# Side-chain chemistry at an antibody interface with serine O-acetyltransferase

The site on serine O-acetyltransferase posed a problem of mixed chemistry. Its loops placed acidic, basic and amide side chains beside hydrophobic ones, so an antibody had to cover nonpolar surface without leaving the neighbouring polar groups short of partners.

Target sequence: MSVHLGFSIPINVFGPGLCIAHRGTIIINKNARVGENCRIHACTNIGSSQDGISAPQIGNNVYIGPGAKIFGNIVIADNIAIGANSVVNKSFYEKGISIAGIPAKKISTKGSDGIIVTATQNCKK

Starting antibody Fv: VH: QVQLVQSGAEVKKPGSSVKVSCKASGGSFYVSYIIWVRQAPGQGLEWMGRILPMNDKTNYAQKFQGRVTITADKSTTTAYMELSSLRSEDTAVYYCARVRYAEDYISSADWGQGTLVTVSS VL: DIQMTQSPSTLSASVGDRVTITCRASQSINSKLAWYQQKPGKAPKLLIYKASTLQSGVPSRFSGSGSGTEFTLTISSLQPDDFATYYCQQDFSASFTFGQGTKLEIK

The predicted pose of the binder on its target:
């Protein structure tokens, strides 16, 4: 699966409308769930908790920037934008925010709305 | 500040089904797990299952697999637990609770008041 | 499923006593353990999570410790309000399991 592109994306993780913006390694735990219209970039990982089973539950319209690492038994609300190279190891329950950093923190209330539109345009090219 | 209000007590006959409601107010419903736990008279707590309303993902205890259905109505912020093929040993107080995680650990739990379900002939 | 075993099943103590309740897991659960207090006719109340972190509003006489397979709940100086049943619960797996409970009774 996904061998030529460096993807490890299990079949039932992502909802409809997934946009993979760029070639590169993307590694997703099978127990993660991601909602509709996700935009995801290269060098990203969605990993389980230490139990190897519990994994992030991610809402709709989430932007996952290049190099982001998201892991644990956590919840990420709708319309969140996750900045490049961020480490997301806790839940973010407020929809429509941007988060970034190591570890990730809320950095704005802009969210993914504008970012998702731009990412969709690039993905169609 | 989160408040969970459950439906009232019920008396049921063996072989029937019961559906208990759990209405949340004063806090986020969409992004929180709702768990269901029961307690038979004089007994301990027994986890039945959970739902995350955001994506309707459920997990059920193996003991109840096939008999329990947990659902969520996001528009009314209400979760439901339906238990079918009732037996006398299903007589218990049924609790719902809102559970949230921080850094991969449970960090809060807010409980409903409980619903007594009595199964008798 | 991860089995959670509490001891003792019943504990009799006097006001002012220091009491300790033990919870043992059938496999390592790291620090993913919670403690609940339940009084008759009431819903359970979360006291401690992450093995040792007190929930807001819980008196400081309560403390938790342990990791891996063995955990303790300690009440440093027992008060009348503390007579209740205590449950441990693992949140390591998606299939939450509770210990069978420890009833703390007045002596």
């Amino acid at each position: 699966m996904s061998v030529h592109l460096g993807f490890s994306i299990p079949i039932n993780v992502f909802g409809p409308g997934l946009c993979i913006a760029h070639r590169g390694t993307i590694i997703i735990n099978k127990n993660a769930r991601v909602g509709e219209n996700c935009r995801i970039h290269a060098c990203t990982n969605i990993g389980s908790s230490q139990d190897g089973i519990s994994a992030p539950q991610i809402g709709n319209n989430v932007y996952i920037g290049p190099g982001a690492k998201i892991f644990g038994n956590i919840v990420i609300a709708d319309n969140i934008a996750i900045g490049a190279n961020s480490v997301v190891n806790k839940s973010f329950y407020e929809k429509g925010i941007s988060i970034a950093g190591i570890p990730a923190k809320k950095i704005s209330t802009k969210g993914s709305d504008g970012i998702i539109v731009t990412a969709t345009q690039n993905c169609k090219k | 500040q989160v408040q969970l209000v459950q439906s009232g007590a019920e008396v049921k006959k063996p072989g029937s089904s019961v559906k208990v409601s759990c209405k949340a107010s004063g806090g986020s419903f969409y992004v929180s797990y709702i768990i269901w736990v029961r307690q038979a008279p004089g007994q301990g707590l027994e986890w039945m299952g959970r739902i995350l309303p955001m994506n309707d993902k459920t997990n059920y205890a193996q003991k109840f697999q096939g008999r329990v259905t947990i659902t969520a109505d996001k528009s009314t912020t209400t979760a439901y637990m339906e238990l079918s093929s009732l037996r006398s040993e299903d007589t218990a107080v049924y609790y719902c609770a809102r559970v949230r995680y921080a850094e991969d650990y449970i960090s809060s739990a807010d409980w409903g008041q409980g619903t007594l379900v009595t199964v008798s002939s | 499923d991860i089995q959670m075993t509490q001891s003792p099943s019943t504990l009799s103590a006097s006001v002012g006593d220091r009491v300790t309740i033990t919870c043992r897991a059938s496999q390592s659960i790291n620090s993913k353990l919670a403690w609940y207090q339940q009084k008759p006719g009431k819903a359970p109340k979360l006291l401690i999570y992450k093995a040792s972190t007190l929930q807001s509003g819980v008196p400081s006489r309560f403390s938790g410790s342990g990791s891996g397979t063995e955990f303790t709940l300690t009440i440093s100086s027992l008060q009348p309000d503390d007579f209740a049943t205590y449950y441990c619960q693992q949140d390591f797996s998606a299939s939450f399991t509770f210990g069978q409970g420890t009833k703390l009774e007045i002596k």

Residues were numbered sequentially along each chain. All structures, and all judgements of whether a substitution helped, harmed or left binding alone, came from computation rather than experiment. Each candidate carried one substitution and was compared with the reference, the best design up to that point.

## The heavy-chain CDR-H2 and CDR-H1 loops

Heavy-chain K57F, in CDR-H2, was predicted to bind better than the starting design. The lysine had hydrogen-bonded to the backbone of target N31, but it held a positive charge close to target R33. Phenylalanine lay against R33 and Q57 of the target instead, probably replacing repulsion with a flat surface suited to their planar groups. Elsewhere, heavy-chain R50 gained a hydrogen bond to target N73, and light-chain A94 reached target D51 and I53. This candidate became the reference.

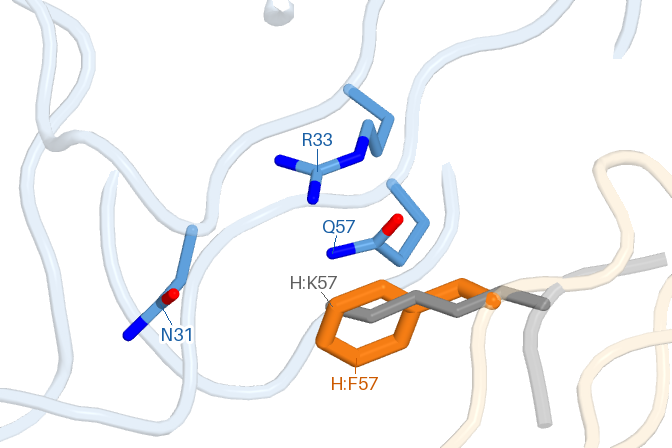
Heavy-chain K57F with target N31, R33 and Q57, showing the old side chain in gray, the new one in orange and target residues in blue. Dashes in these pictures mark polar contacts in a single prediction; the text counts only contacts that most of the models share.

Heavy-chain Y33L, in CDR-H1, came out behind in the prediction. Tyrosine had rested on target V75, whereas leucine found no lasting contact, and the bond from heavy-chain R50 to target N73 was among other losses. Hydrophobicity without the ring's reach was apparently insufficient.

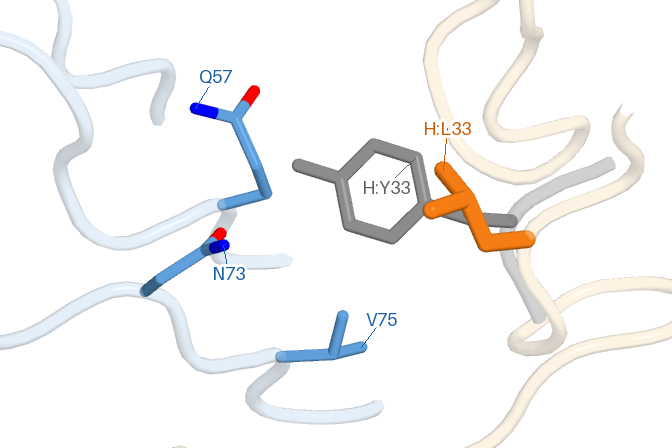
Heavy-chain Y33L with target Q57, N73 and V75.

## The light-chain edge

Light-chain F92Y, in CDR-L3, left predicted binding about the same and was not retained. Both rings leaned on target Q50, and the added hydroxyl found no hydrogen-bonding partner on the target.

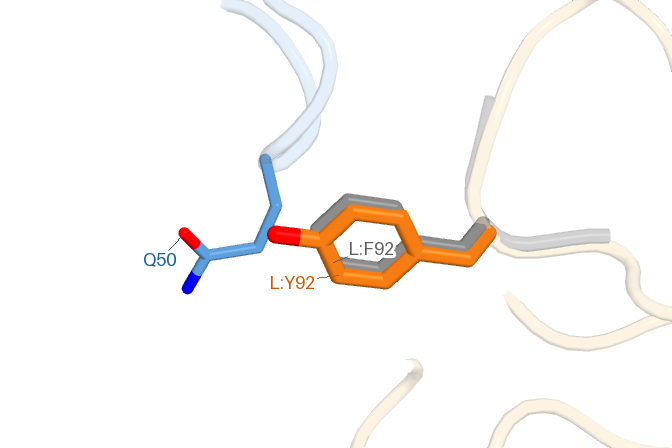
Light-chain F92Y with target Q50.

## Heavy-chain contacts from V75 to Y93 of the target

Heavy-chain V31I, in CDR-H1, ranked level with the reference and was set aside. Valine had touched target Y93, and the larger isoleucine also reached V75 and A77. Heavy-chain M54 lost its own contact with target V75, however, so the extra carbon may merely have redistributed the packing.

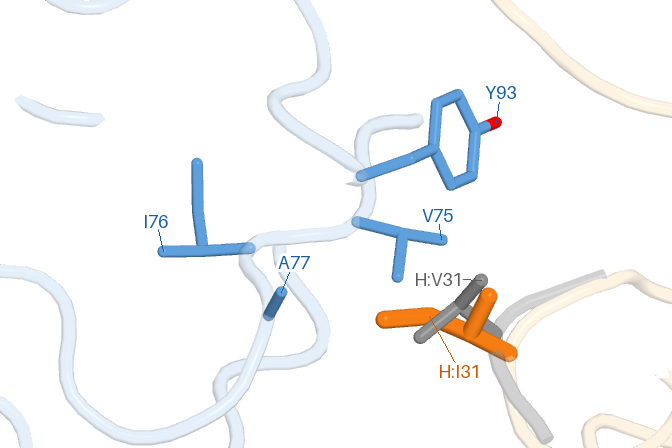
Heavy-chain V31I with target V75, I76, A77 and Y93.

Heavy-chain E103L, in CDR-H3, gave a poorer predicted binder. Glutamate had only grazed target N89 and K90, while leucine settled against K90. The closer contact did not pay, perhaps because a polar group suited the surroundings of an exposed lysine better than a hydrocarbon did.

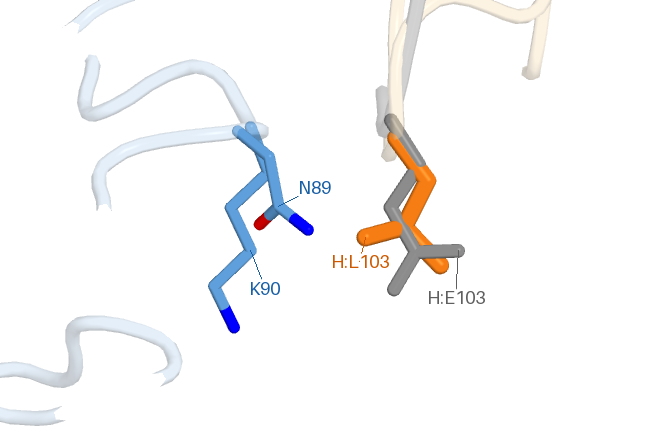
Heavy-chain E103L with target N89 and K90.

## CDR-H2 over target Q57 and V75

With heavy-chain M54V, the candidate ranked far worse. Methionine had stretched across target Q57, I58, G59 and V75, and with valine the complex could not be modelled reliably. No new contacts could therefore be read, but a short, branched side chain was probably unable to span the same surface.

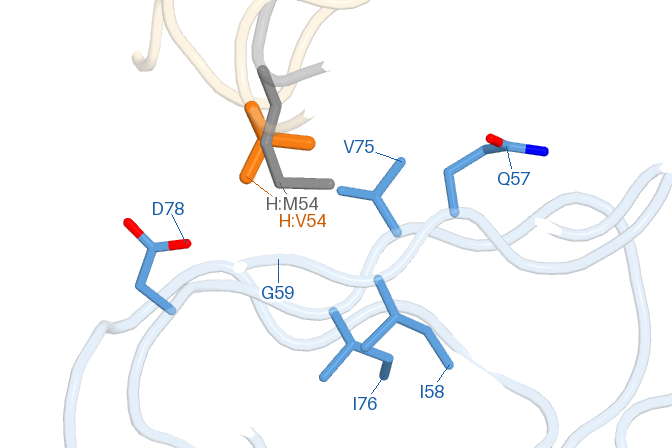
Heavy-chain M54V with target Q57, I58, G59, V75, I76 and D78.

Heavy-chain L52W was also predicted to bind far more weakly. Leucine had fitted against target Q57 and V75, whereas the tryptophan variant yielded no trustworthy binding arrangement. The likeliest reading was that the indole exceeded the space available.

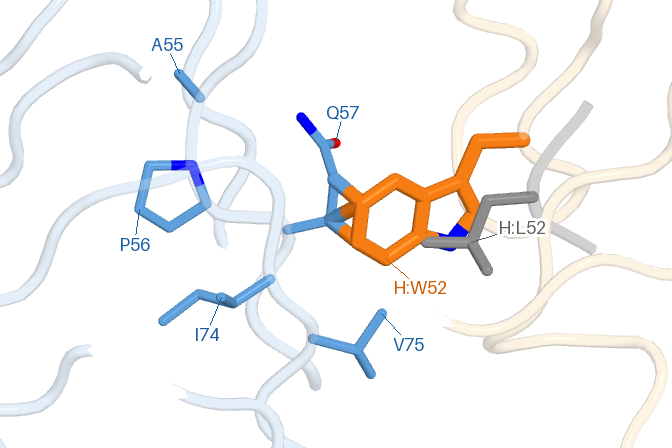
Heavy-chain L52W with target A55, P56, Q57, I74 and V75.

## The tyrosines of CDR-H3 and CDR-H1

Heavy-chain Y101L ranked worse. Tyrosine had lain against target N73 while backbone hydrogen bonds linked it to target S91 and Y93. Leucine kept the N73 contact and the Y93 bond, but the S91 bond disappeared, as did that between heavy-chain R50 and target N73. A broad aromatic ring may have helped to seat this part of CDR-H3.

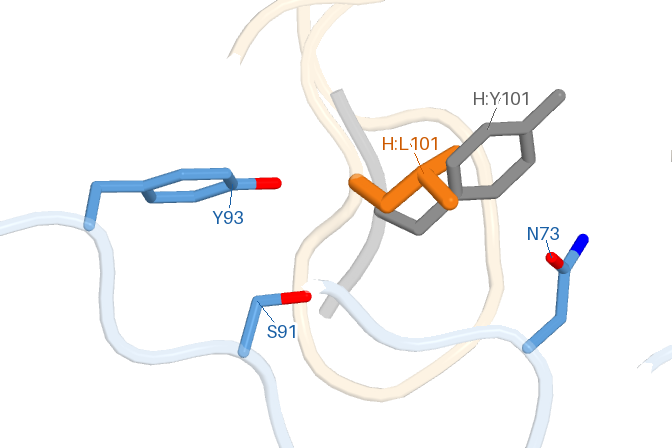
Heavy-chain Y101L with target N73, S91 and Y93.

Heavy-chain Y30L likewise fell behind in the prediction. Tyrosine had both touched and hydrogen-bonded to target D78, while leucine, with no donor to offer a carboxylate, made no persistent contact. Heavy-chain M54 also slipped off target V75. Ring and hydroxyl were removed together, so their contributions could not be separated.

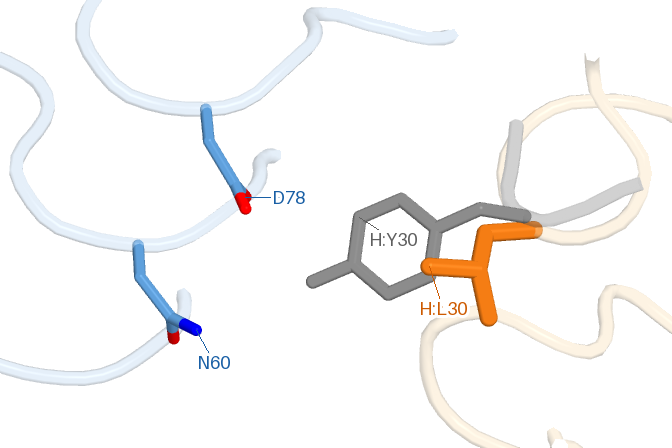
Heavy-chain Y30L with target N60 and D78.

## CDR-L1 beside target S49

Light-chain K32L made little difference to predicted binding and was not adopted. In the reference the lysine only brushed target S49, and leucine had no stable partner, which suggested that little depended on this peripheral contact.

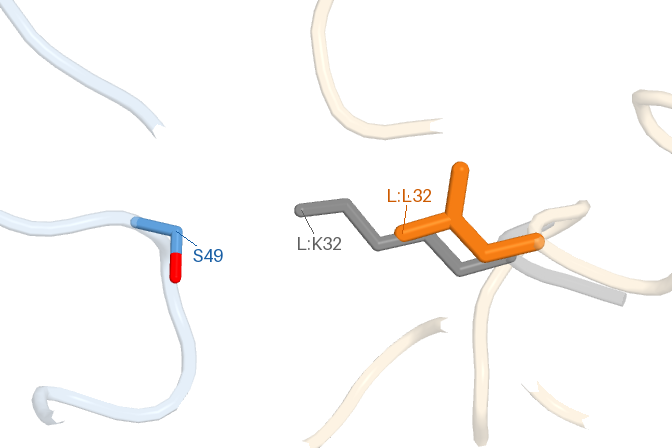
Light-chain K32L with target S49.

## The CDR-H2 asparagine

Heavy-chain N55Y produced a much poorer predicted binder. Asparagine had hydrogen-bonded to target Q57, and with tyrosine the placement of the antibody became uncertain. Losing the compact amide while adding bulk was a plausible cause, though no dependable structure was available to confirm it.

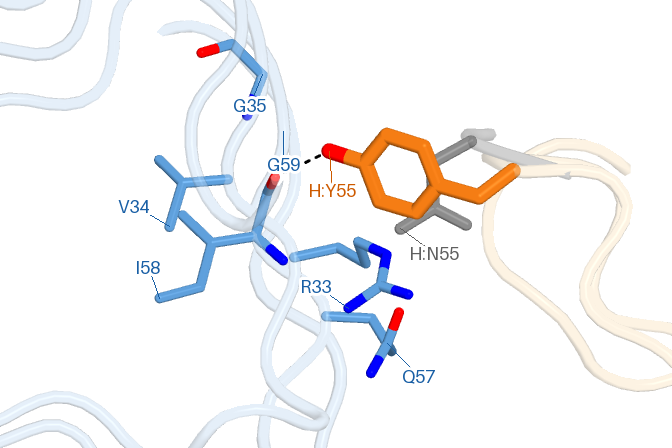
Heavy-chain N55Y with target R33, V34, G35, Q57, I58 and G59.

## CDR-L3 along the Q50 to I53 loop of the target

Light-chain F92G ranked about the same as the reference and was not kept. Glycine gave up the ring's contact with target Q50, and several interactions elsewhere lapsed, including that of heavy-chain F57 with target R33. The contacts did not explain why these losses were tolerated, but the tyrosine and glycine variants together implied a permissive position.

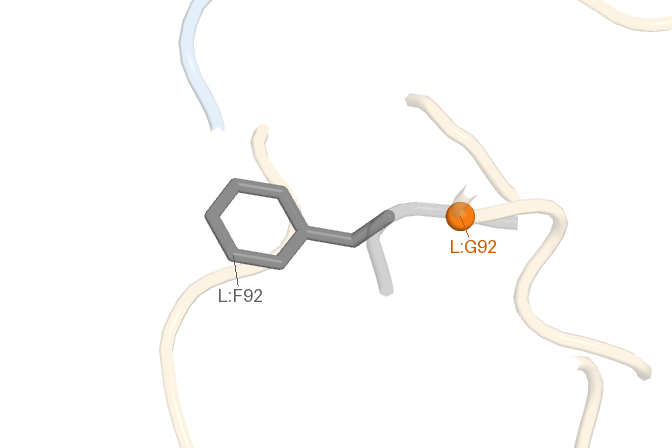
Light-chain F92G, with the old binder laid onto the new pose and no target residue near enough to be drawn.

Light-chain S95R was predicted to bind more tightly. Serine had made no regular contact, whereas arginine reached target I53, presumably through the nonpolar stretch of its long side chain; no salt bridge appeared. The heavy chain also shifted: Y101 gained a hydrogen bond to target N73 but lost its backbone bond to S91, E103 met target K90, and D104 withdrew from target G72 and N73. The benefit might have come partly from this rearrangement. The candidate, carrying heavy-chain K57F as well, became the reference.

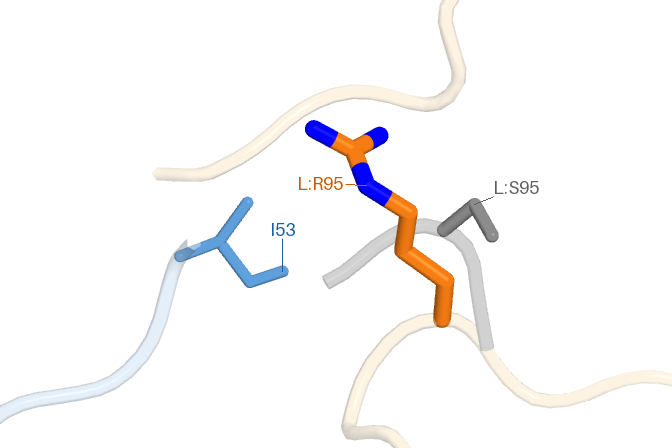
Light-chain S95R with target I53.

## Polar and aromatic positions in CDR-H3 and CDR-H2

Heavy-chain E103Q came out even in the prediction, and glutamate was retained. Both side chains lay against target K90. Read alongside the leucine result, obtained on the previous reference, this suggested that polarity mattered more here than negative charge.

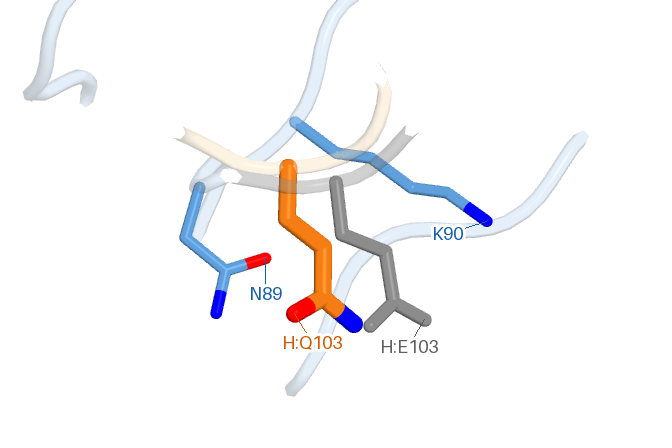
Heavy-chain E103Q with target N89 and K90.

Heavy-chain N55W was predicted to bind worse. Tryptophan gave up the asparagine's hydrogen bond to target Q57, but spread over target R33, G35, Q57, I58 and G59 and bonded to the I58 backbone. Although CDR-H3 also gained contacts, heavy-chain M54 lost target V75 and heavy-chain F57 lost target R33. Both aromatics tried here thus fared poorly, perhaps because their bulk disturbed neighbouring residues. Why tyrosine cost more remained unclear.

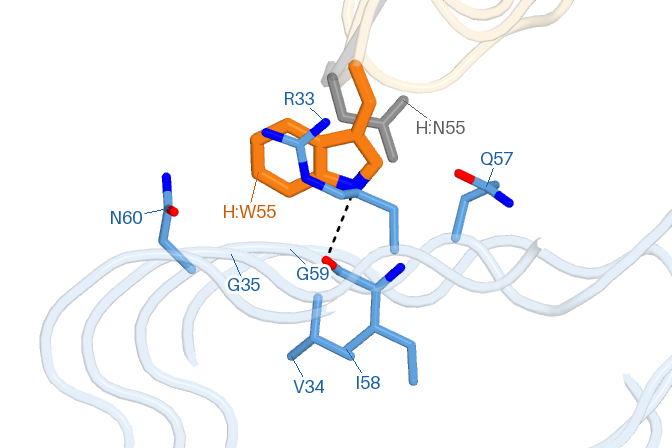
Heavy-chain N55W with target R33, V34, G35, Q57, I58, G59 and N60.

Heavy-chain N59V, in CDR-H2, ranked worse. Asparagine had touched target I53, and valine, though more hydrophobic, failed to hold that contact. Heavy-chain R50 also lost its hydrogen bond to target S54, so the amide may have helped to organize the nearby polar groups.

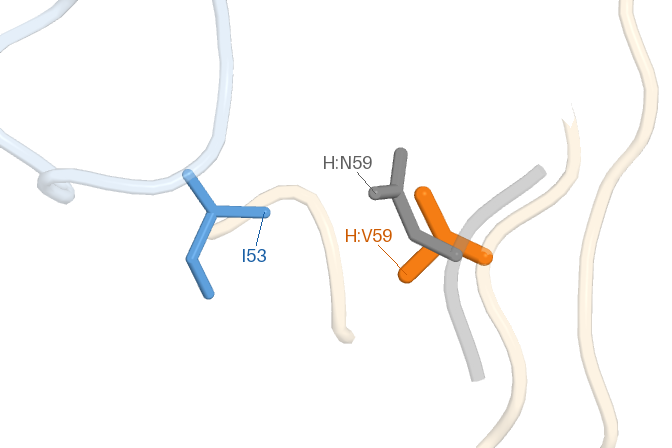
Heavy-chain N59V with target I53.

Heavy-chain Y101W was about as good a predicted binder as the reference, which stayed in place. Tryptophan rested against target N73 without the tyrosine's hydrogen bond to it or the backbone bond to target Y93. Since leucine had ranked worse, aromatic surface seemed more important than those particular bonds.

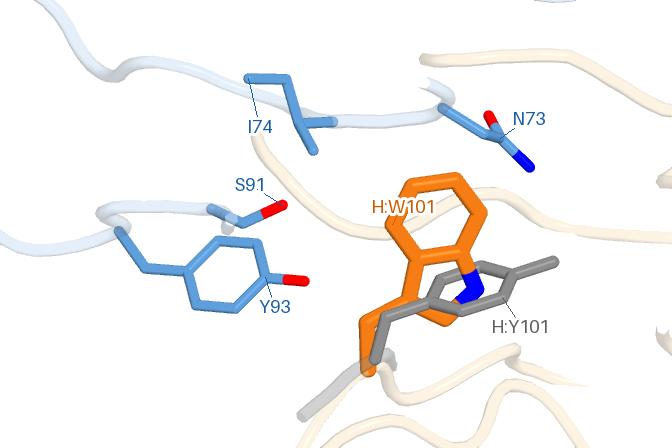
Heavy-chain Y101W with target N73, I74, S91 and Y93.

## What the predictions favored at this site

The best design combined heavy-chain K57F with light-chain S95R. It ranked far better than the starting antibody, and its interface was modelled with confidence.

Final Fv: VH: QVQLVQSGAEVKKPGSSVKVSCKASGGSFYVSYIIWVRQAPGQGLEWMGRILPMNDFTNYAQKFQGRVTITADKSTTTAYMELSSLRSEDTAVYYCARVRYAEDYISSADWGQGTLVTVSS VL: DIQMTQSPSTLSASVGDRVTITCRASQSINSKLAWYQQKPGKAPKLLIYKASTLQSGVPSRFSGSGSGTEFTLTISSLQPDDFATYYCQQDFSARFTFGQGTKLEIK

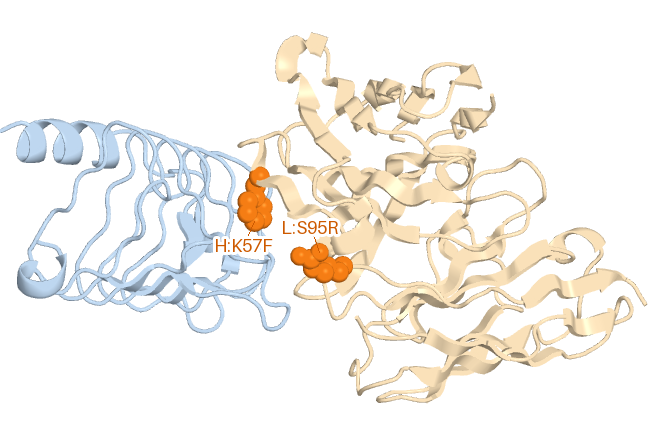
The final complex, with the target in pale blue, the binder in pale orange and side chains that differ from the start as orange spheres.

The predictions placed the core of the interface where CDR-H2 covered target Q57 to G59 and V75. On the heavy chain they favored a medium aliphatic residue at 52, a long, flexible hydrophobic one at 54, a small amide at 55 and an uncharged ring at 57, facing target R33. Around that core, they favored heavy-chain tyrosines at 30, beside target D78, and at 33, together with an aromatic at 101 against target N73 and a polar residue at 103 near target K90. Target I53 was best served by heavy-chain N59 and the long side chain of light-chain R95, while heavy-chain R50, never varied, bonded to target S54 and N73. Light-chain 32 and 92 and heavy-chain 31 tolerated the replacements tried.

The changes to avoid, according to the predictions, were a positive charge next to target R33 and, on the heavy chain, large rings at 52 or 55, a short branched residue at 54, and aliphatic replacements for the tyrosines at 30, 33 and 101 or the polar residues at 59 and 103.